# Minibinder substitutions against an Mrr domain protein

The target is the restriction endonuclease type IV Mrr domain-containing protein from Atopobium minutum.

Target sequence: MSRQRAKGTRFETAIVRWLCSRTNNDGSTIYRKALSGMRDTGDIHIEAHGMIGIIEAKDHKQVAHALVERWQGQTIAERNNAHAEFGLLVIHTAGCGATEKSPTFGRNVVRMTLRDLSRISSAVIRIDGHEDSLWVQITLDDLLTLLED

Starting minibinder: GLRIEFLDVDPEEFTEAFRKSNRAEFESADFKKDDDGYTYFRFNDDGREYRFEMNDNADPDEPQVILTEL

Folding the sequences together gives this model.
């Protein structure tokens, strides 16, 4: 297993543990997805407000704009493959911890389309004709707020 | 409150599209600047207070618009 793949797998596990511990989730609605040889459906299964979502997780040394755009496209494809209602891209952010016990783990960023934000948030934010193409960024700490509303 | 960042947008075009797409009204256009150079104002929608911040001079790695629920 390459070092890059091993880092990604550990980061996925950290996200699940962190979310479950802070939401008192026993793993029934937030869990790592099994590898099965099917089409990519994301790294993590998550349910929020009766909706099914997926999380794609990235832990890379360097995060360039073009790479993030590629990951955003992957996230959408995986959401669609999973028939999920929303898709989240969690990126290990420079200066933040990569393990669930780090006091800075919650500062890692989460990206999603504006439309997917509107599905899991009560905030009134619309940009007609652009909801599927505009991406927003929040932190994992903010995601907890959305999940607990 | 929730803090939402919009990157890779033109602040003026985004603000105009936001106004057209939402029923948010800028009841008081008290435009102020913060220490980071953001022009901001507040609005109420459905009993919630928001702060809308825009920075025409944001560096490429900085958000051009930030929406915060207060």
């Amino acid at each position: 297993m390459s070092r890059q793949r091993a880092k990604g797998t550990r980061f996925e596990t950290a996200i699940v543990r962190w979310l479950c511990s802070r939401t008192n989730n026993d793993g029934s609605t937030i869990y790592r997805k099994a590898l099965s040889g099917m089409r990519d459906t994301g790294d993590i299964h998550i349910e929020a407000h009766g909706m099914i979502g997926i999380i794609e997780a990235k832990d890379h040394k360097q995060v360039a704009h073009a790479l993030v755009e590629r990951w955003q496209g992957q996230t959408i494809a995986e959401r669609n493959n999973a028939h999920a209602e929303f898709g989240l891209l969690v990126i290990h952010t420079a200066g933040c911890g990569a393990t669930e016990k780090s006091p800075t783990f919650g500062r890692n960023v989460v990206r999603m389309t504006l439309r997917d934000l509107s599905r899991i948030s009560s905030a009134v934010i619309r940009i007609d004709g652009h909801e599927d193409s505009l991406w927003v960024q929040i932190t994992l700490d903010d995601l907890l707020t959305l999940l607990e509303d | 409150g929730l803090r939402i960042e919009f990157l890779d947008v033109d602040p003026e075009e985004f603000t105009e599209a936001f106004r057209k797409s939402n029923r948010a009204e800028f009841e008081s256009a008290d435009f102020k600047k913060d220490d980071d150079g953001y022009t901001y104002f507040r609005f109420n929608d459905d009993g919630r207070e928001y702060r809308f911040e825009m920075n025409d001079n944001a560096d490429p790695d900085e958000p051009q618009v930030i929406l915060t629920e207060l």

All structures and binding effects described here are computed, and however plausible they look, none has been measured.

## 1. R48K

R48K greatly reduces predicted binding. In the starting design, R48 on the binder's fourth strand hydrogen-bonds to target S122. The shorter lysine may not reproduce that bond, but the variant has no reliable pose in which to check. The starting design remains the incumbent.

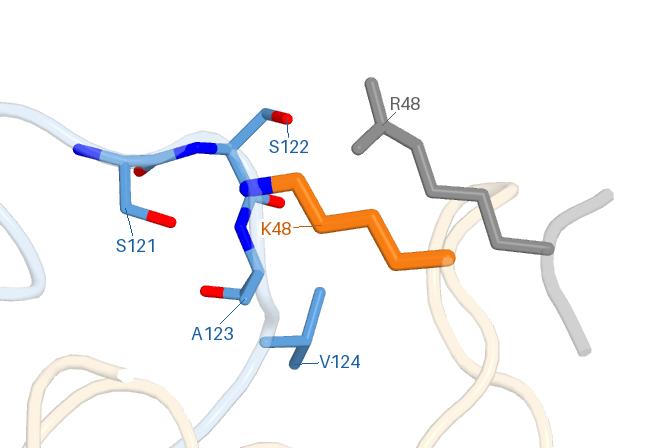
R48K laid onto the earlier pose near target S121, S122, A123 and V124, with the old side chain gray, the new one orange and target residues blue. The close-ups each come from a single predicted structure, whose polar contacts are dashed; the text follows the consensus of the predictions, so the two can differ.

## 2. R3Y/F14Y

With R3Y/F14Y, predicted binding is sharply reduced. Binder R3, on the first strand, only grazes the target, while F14 on the first helix packs against target I127. A hydroxyl could be unwelcome at that nonpolar contact, but the variant cannot be placed confidently and neither substitution can be singled out. The incumbent stays.

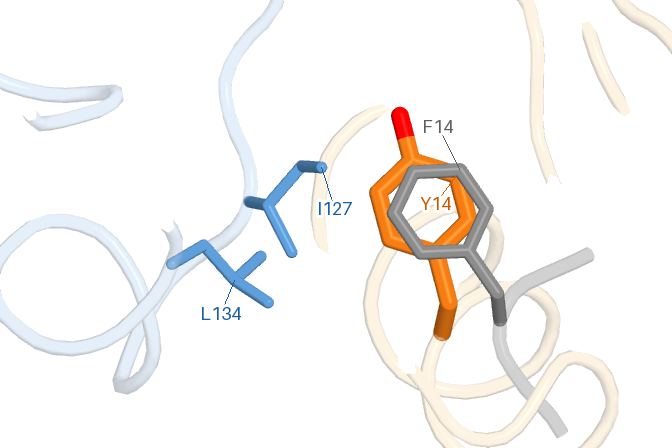
F14Y with target I127 and L134.

## 3. D8E

D8E leaves predicted binding essentially unchanged. The aspartate, in a binder loop, hardly reaches target H65, whereas the longer glutamate lies against it and forms a hydrogen bond. The extra contact brings no evident benefit, and D8 is retained.

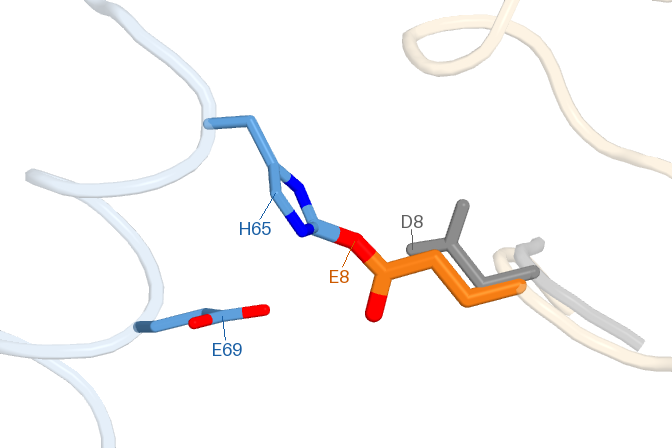
D8E with target H65 and E69.

## 4. E5V/S21R

E5V/S21R improves predicted binding and becomes the incumbent. On the binder's first strand, V5 gives up glutamate's side-chain contacts with target Q137 but keeps the backbone hydrogen bond. Nearby, binder L7 gains a backbone bond to target W135 and packs against W135 and R111.

On the helix, R21 trades serine's hydrogen bonds to target R126 and D128 for a salt bridge with D128, still lying against R126 and I127. Valine's preference for strands and the new charge pair could both help, though their shares are unresolved.

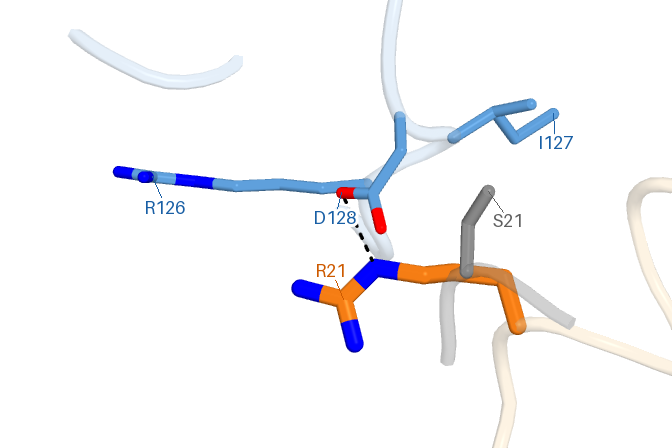
S21R with target R126, I127 and D128.

## 5. E69R

Predicted binding is improved by E69R, which is carried forward. The glutamate on the binder's last strand had no persistent partner, and arginine now forms a salt bridge with target D149. The backbones of binder G1 and R3 also gain hydrogen bonds to target T145 and D142, while binder D8 loses one to H65. Reversing the charge probably suits this acidic end of the target.

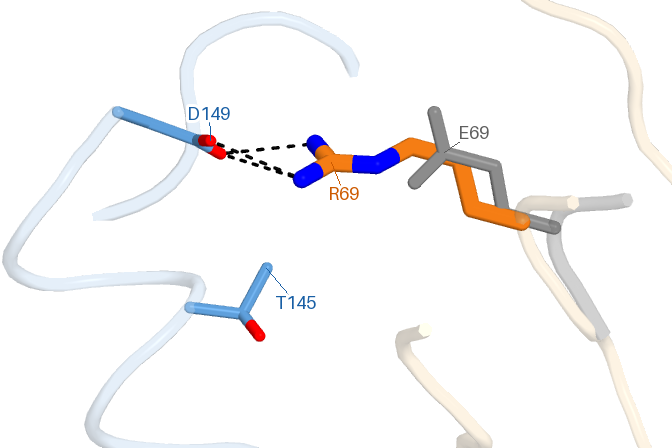
E69R with target T145 and D149.

## 6. L2K

L2K causes a large reduction in predicted binding. Leucine on the binder's first strand packs against target D142 and L146. Lysine instead lies against T145 and pairs with E148, and the pose shifts. Binder I4 moves from target L117 to D142, T145 and L146, and the G1 and R3 backbone bonds disappear. The salt bridge seems a poor exchange for a leucine that seats the strand, so L2 stays.

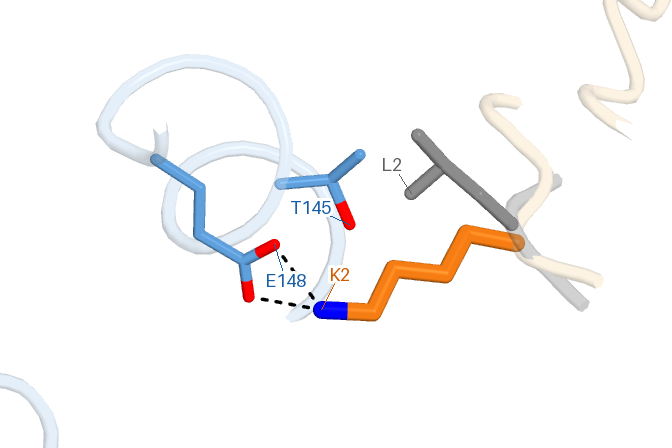
L2K with target T145 and E148, the old binder laid onto the new pose.

## 7. F6Y/D46A

For F6Y/D46A, predicted binding is reduced. F6, on the binder's first strand, rests on target V136. Tyrosine also reaches L114, I127 and L134 and hydrogen-bonds to the I125 backbone. Binder A17 gains contact with target I127, but F14 loses L134, and the binder's loop residue 46 loses its slight contact with target S122. Burying a hydroxyl may carry a cost, though the contacts give no clear explanation. The incumbent is kept.

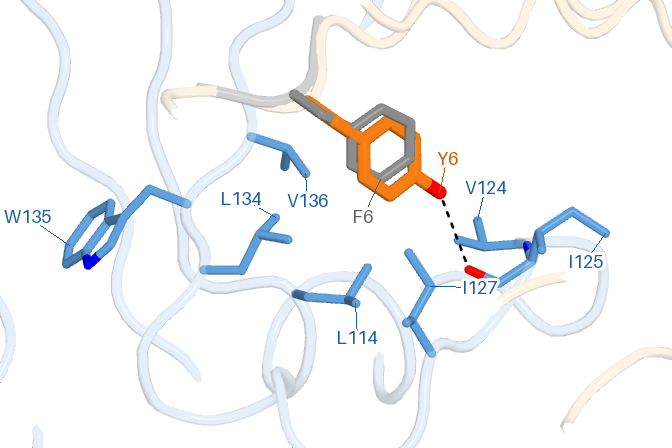
F6Y with target L114, V124, I125, I127, L134, W135 and V136.

## 8. L2R/N22Q

L2R/N22Q reduces predicted binding severely and is discarded. In the incumbent, L2 sits on target D142 and L146, and N22 on the helix touches target I125. The variant yields no trustworthy pose. A long, charged residue at position 2 is the natural suspect after L2K, although N22Q may contribute.

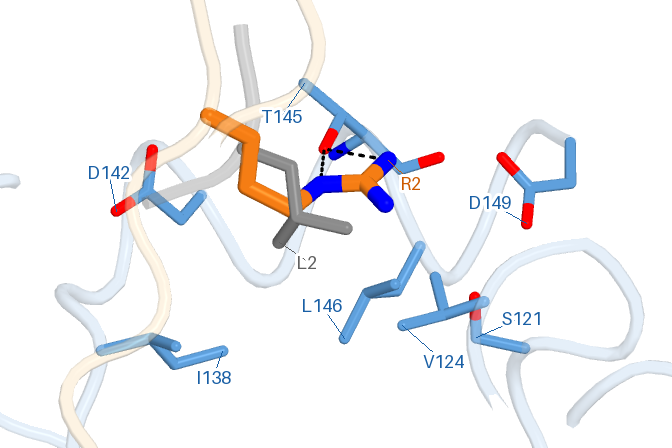
L2R with target S121, V124, I138, D142, T145, L146 and D149.

## 9. F26Q/Y50F

Predicted binding is about the same with F26Q/Y50F. F26 on the binder's helix only brushes target I125, and glutamine makes no lasting contact. Position 50, on the fourth strand, skims target A123 with either ring. Both sites look peripheral in this pose, and the incumbent stands.

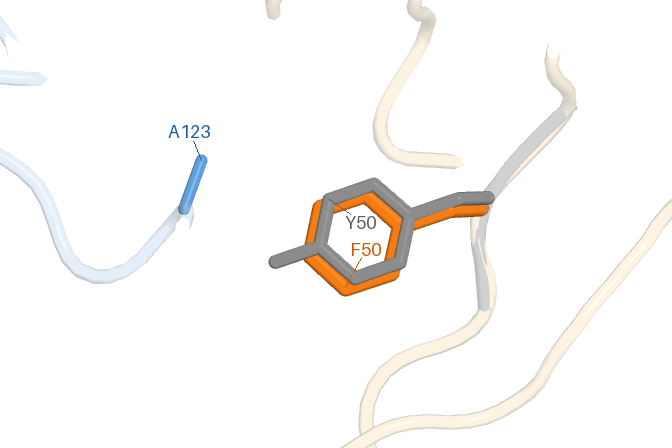
Y50F with target A123.

## 10. F6Y/D46Y

F6Y/D46Y reduces predicted binding and is not kept. Binder Y6 adds target L114 and L134 to the V136 contact, this time without a hydrogen bond. Y46 finds no stable partner where aspartate grazed target S122, and binder G1 loses its bond to T145. Tyrosine at position 6 is common to this variant and F6Y/D46A, but so is the loss of D46, so either could be responsible.

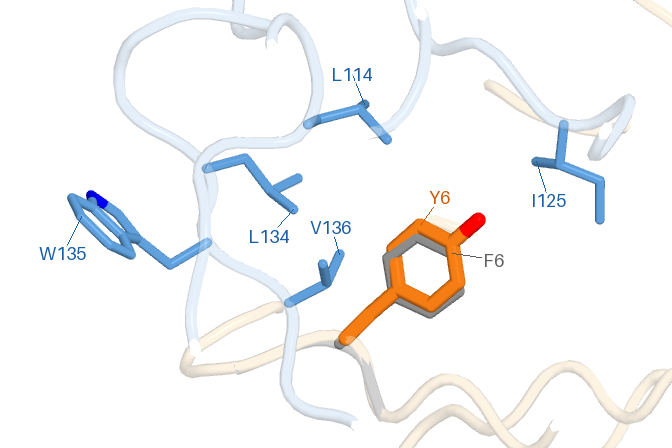
F6Y with target L114, I125, L134, W135 and V136.

## 11. Y50F

On its own, Y50F reduces predicted binding. Phenylalanine packs more closely on target A123 than tyrosine did, and binder N22 and R48 gain hydrogen bonds to target R126 and S122, while the R3 backbone loses its bond to D142. These mixed changes do not readily explain the result, particularly as the same substitution was neutral alongside F26Q. Y50 is retained.

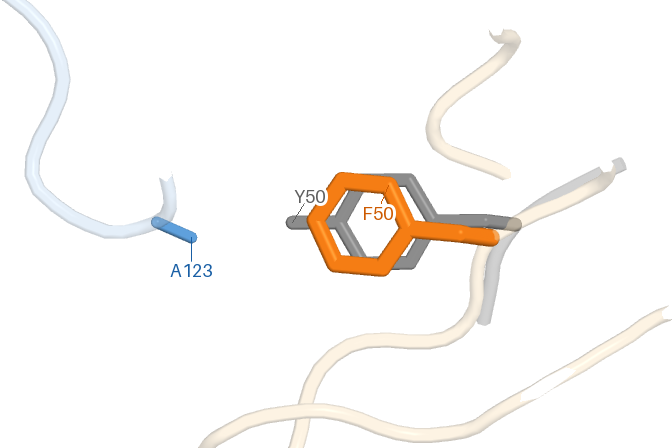
Y50F with target A123.

## 12. R3P/R48L

Under R3P/R48L, predicted binding is greatly reduced. The binder's R3 backbone bond to target D142 is lost, as is the G1 bond to T145. Proline lacks an amide hydrogen and fits poorly within strands, so it plausibly disturbs this segment. L48 packs on target A123, where arginine lightly touched S122 and D149. Since R48K was also strongly unfavorable, losing the arginine may matter too. The incumbent is unaffected.

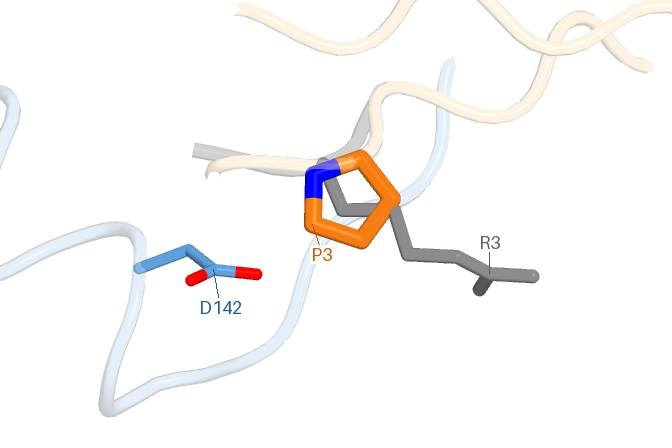
R3P with target D142.

## 13. F26V/D45G

F26V/D45G gives improved predicted binding and is the new incumbent. Both side chains shrink: V26 loses phenylalanine's faint contact with target I125, and G45, on the binder's third strand, only grazes V124 where aspartate packed on I125. The gains appear on the helix, where binder N22 packs against target R126 and bonds to its backbone, and E25 forms a salt bridge with it. Less bulk may let the target's loop settle against the helix, though neither substitution is tested alone.

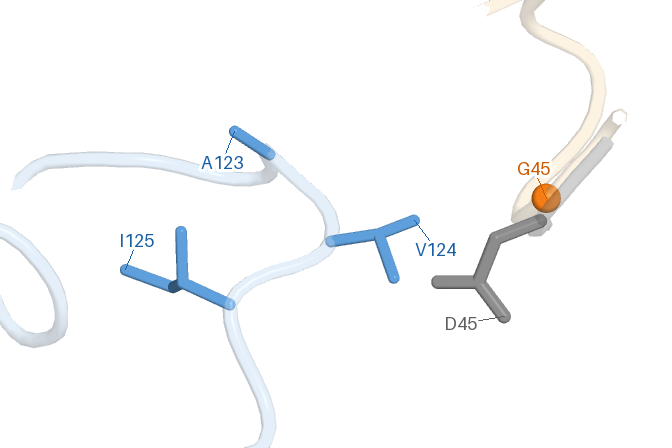
D45G with target A123, V124 and I125.

## 14. A17E

A17E makes no appreciable difference to predicted binding. Neither alanine nor glutamate at this helix position holds a contact with the target. Binder R21 gains packing on target D128 while D46 loses it on V124. The added charge appears to have no partner, and A17 stays.

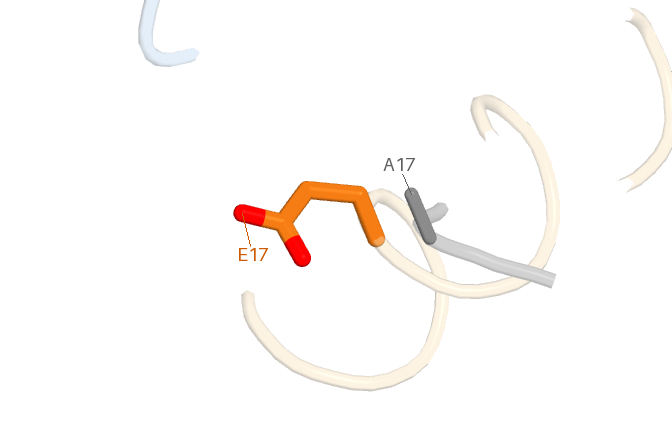
A17E, with no target residue close enough to be drawn.

## 15. F6Y/D46A

On the current incumbent, F6Y/D46A leaves predicted binding roughly unchanged. Binder Y6 keeps target V136 and exchanges I127 for L114, while A46 gives up aspartate's packing on V124. Binder R21 and N22 also lose some contact with target R126. The pair's earlier penalty apparently depends on the surrounding design, but it still offers no gain and is not adopted.

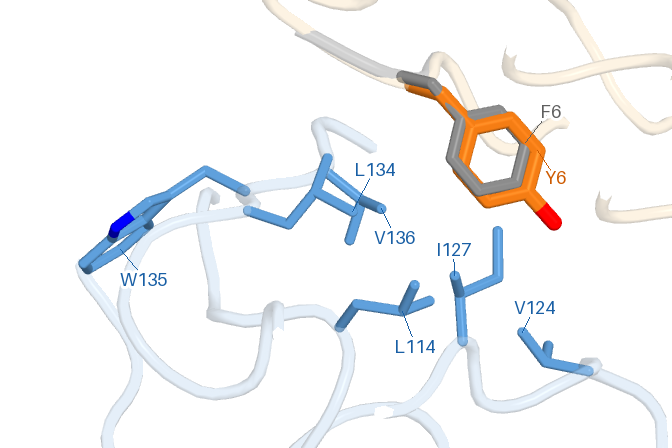
F6Y with target L114, V124, I127, L134, W135 and V136.

## 16. Y50F/Q64K

With Y50F/Q64K, predicted binding holds about level. Binder Y50 now packs on target A123 and V124 and hydrogen-bonds to the V124 backbone, and phenylalanine keeps only the A123 contact. Binder N22 and D46 also lose contacts with target R126 and V124. Position 64, in a binder loop, has no steady partner as either residue. The tyrosine's bond seems dispensable here, but the incumbent stays.

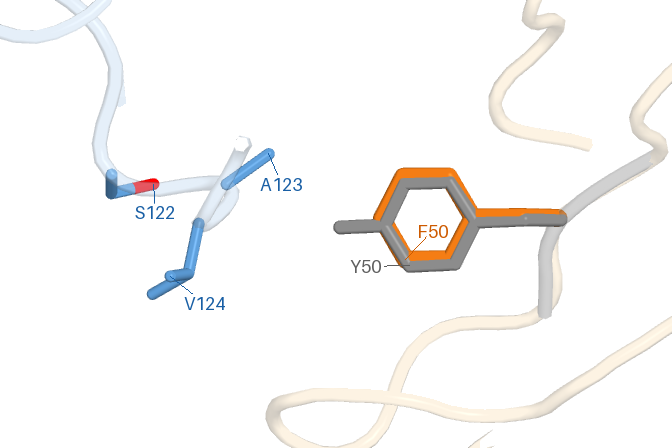
Y50F with target S122, A123 and V124.

## 17. R21W

Predicted binding is effectively unchanged by R21W. Tryptophan cannot form the salt bridge to target D128, but it spreads across R126, I127 and D128. Elsewhere, binder F6 gains target L114, F14 loses I127, and N22 and Y50 each lose a hydrogen bond. Broad packing may make up for the missing charge pair. R21 is retained.

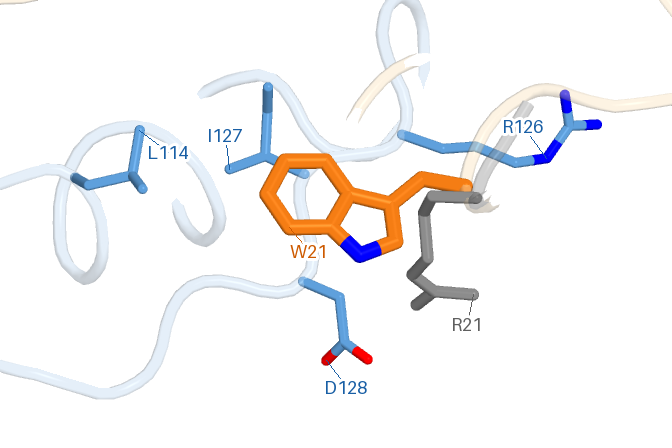
R21W with target L114, R126, I127 and D128, the old binder laid onto the new pose.

## 18. V5E/N22V

V5E/N22V reduces predicted binding and is set aside. Binder E5 keeps the backbone pairing with target Q137 and restores a side-chain bond to it. V22 packs on target I125 but cannot reproduce asparagine's hydrogen bonds to R126, and the salt bridge from binder E25 also goes, although R21 gains a bond to the R126 backbone. A looser hold on R126 is a likely cause, but losing V5 could also count.

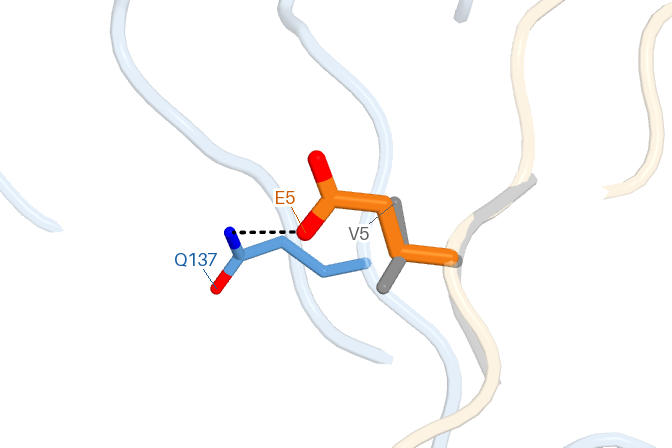
V5E with target Q137.

## What the target wants from a binder

The best design is the incumbent from variant 13, carrying E5V/S21R/F26V/D45G/E69R. Its predicted binding is greatly improved over the start, and its interface is modelled with confidence.

Final minibinder: GLRIVFLDVDPEEFTEAFRKRNRAEVESADFKKDDDGYTYFRFNGDGREYRFEMNDNADPDEPQVILTRL

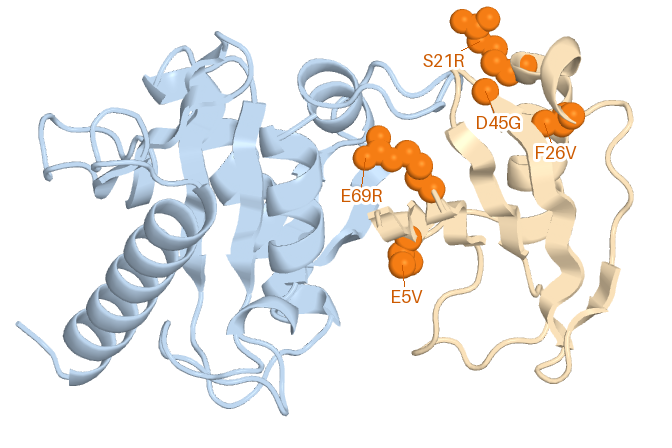
The final complex, with the target pale blue, the binder pale orange and side chains that differ from the start as orange spheres.

The predictions favor a binder whose first strand pairs with the target's through backbone bonds, from V5 to Q137 and from L7 to W135, with G1 and R3 bonding to T145 and D142. That strand calls for nonpolar side chains: L2 against target L146, I4 against L117, V136 and I138, and F6 and L7 around V136.

On the binder's helix, F14 and F18 cover target I127, while the polar N22 and acidic E25 hold R126. Position 21 accepts a large residue, either arginine pairing with target D128 or tryptophan lying across the loop. Binder F43, D46 and Y50 meet target V124, and the smaller residues at 26 and 45 are favored as a pair. At binder position 69, arginine complements target D149.

The predictions argue most strongly against a positive charge at binder position 2 and against replacing R48, although its contacts do not explain that sensitivity. Proline at 3, tyrosines at 3 and 14, and valine at 22 fare poorly, but were only tested in pairs. Variants containing F6Y or Y50F are at best neutral, and an added contact, as with D8E or L2K, does not by itself improve predicted binding.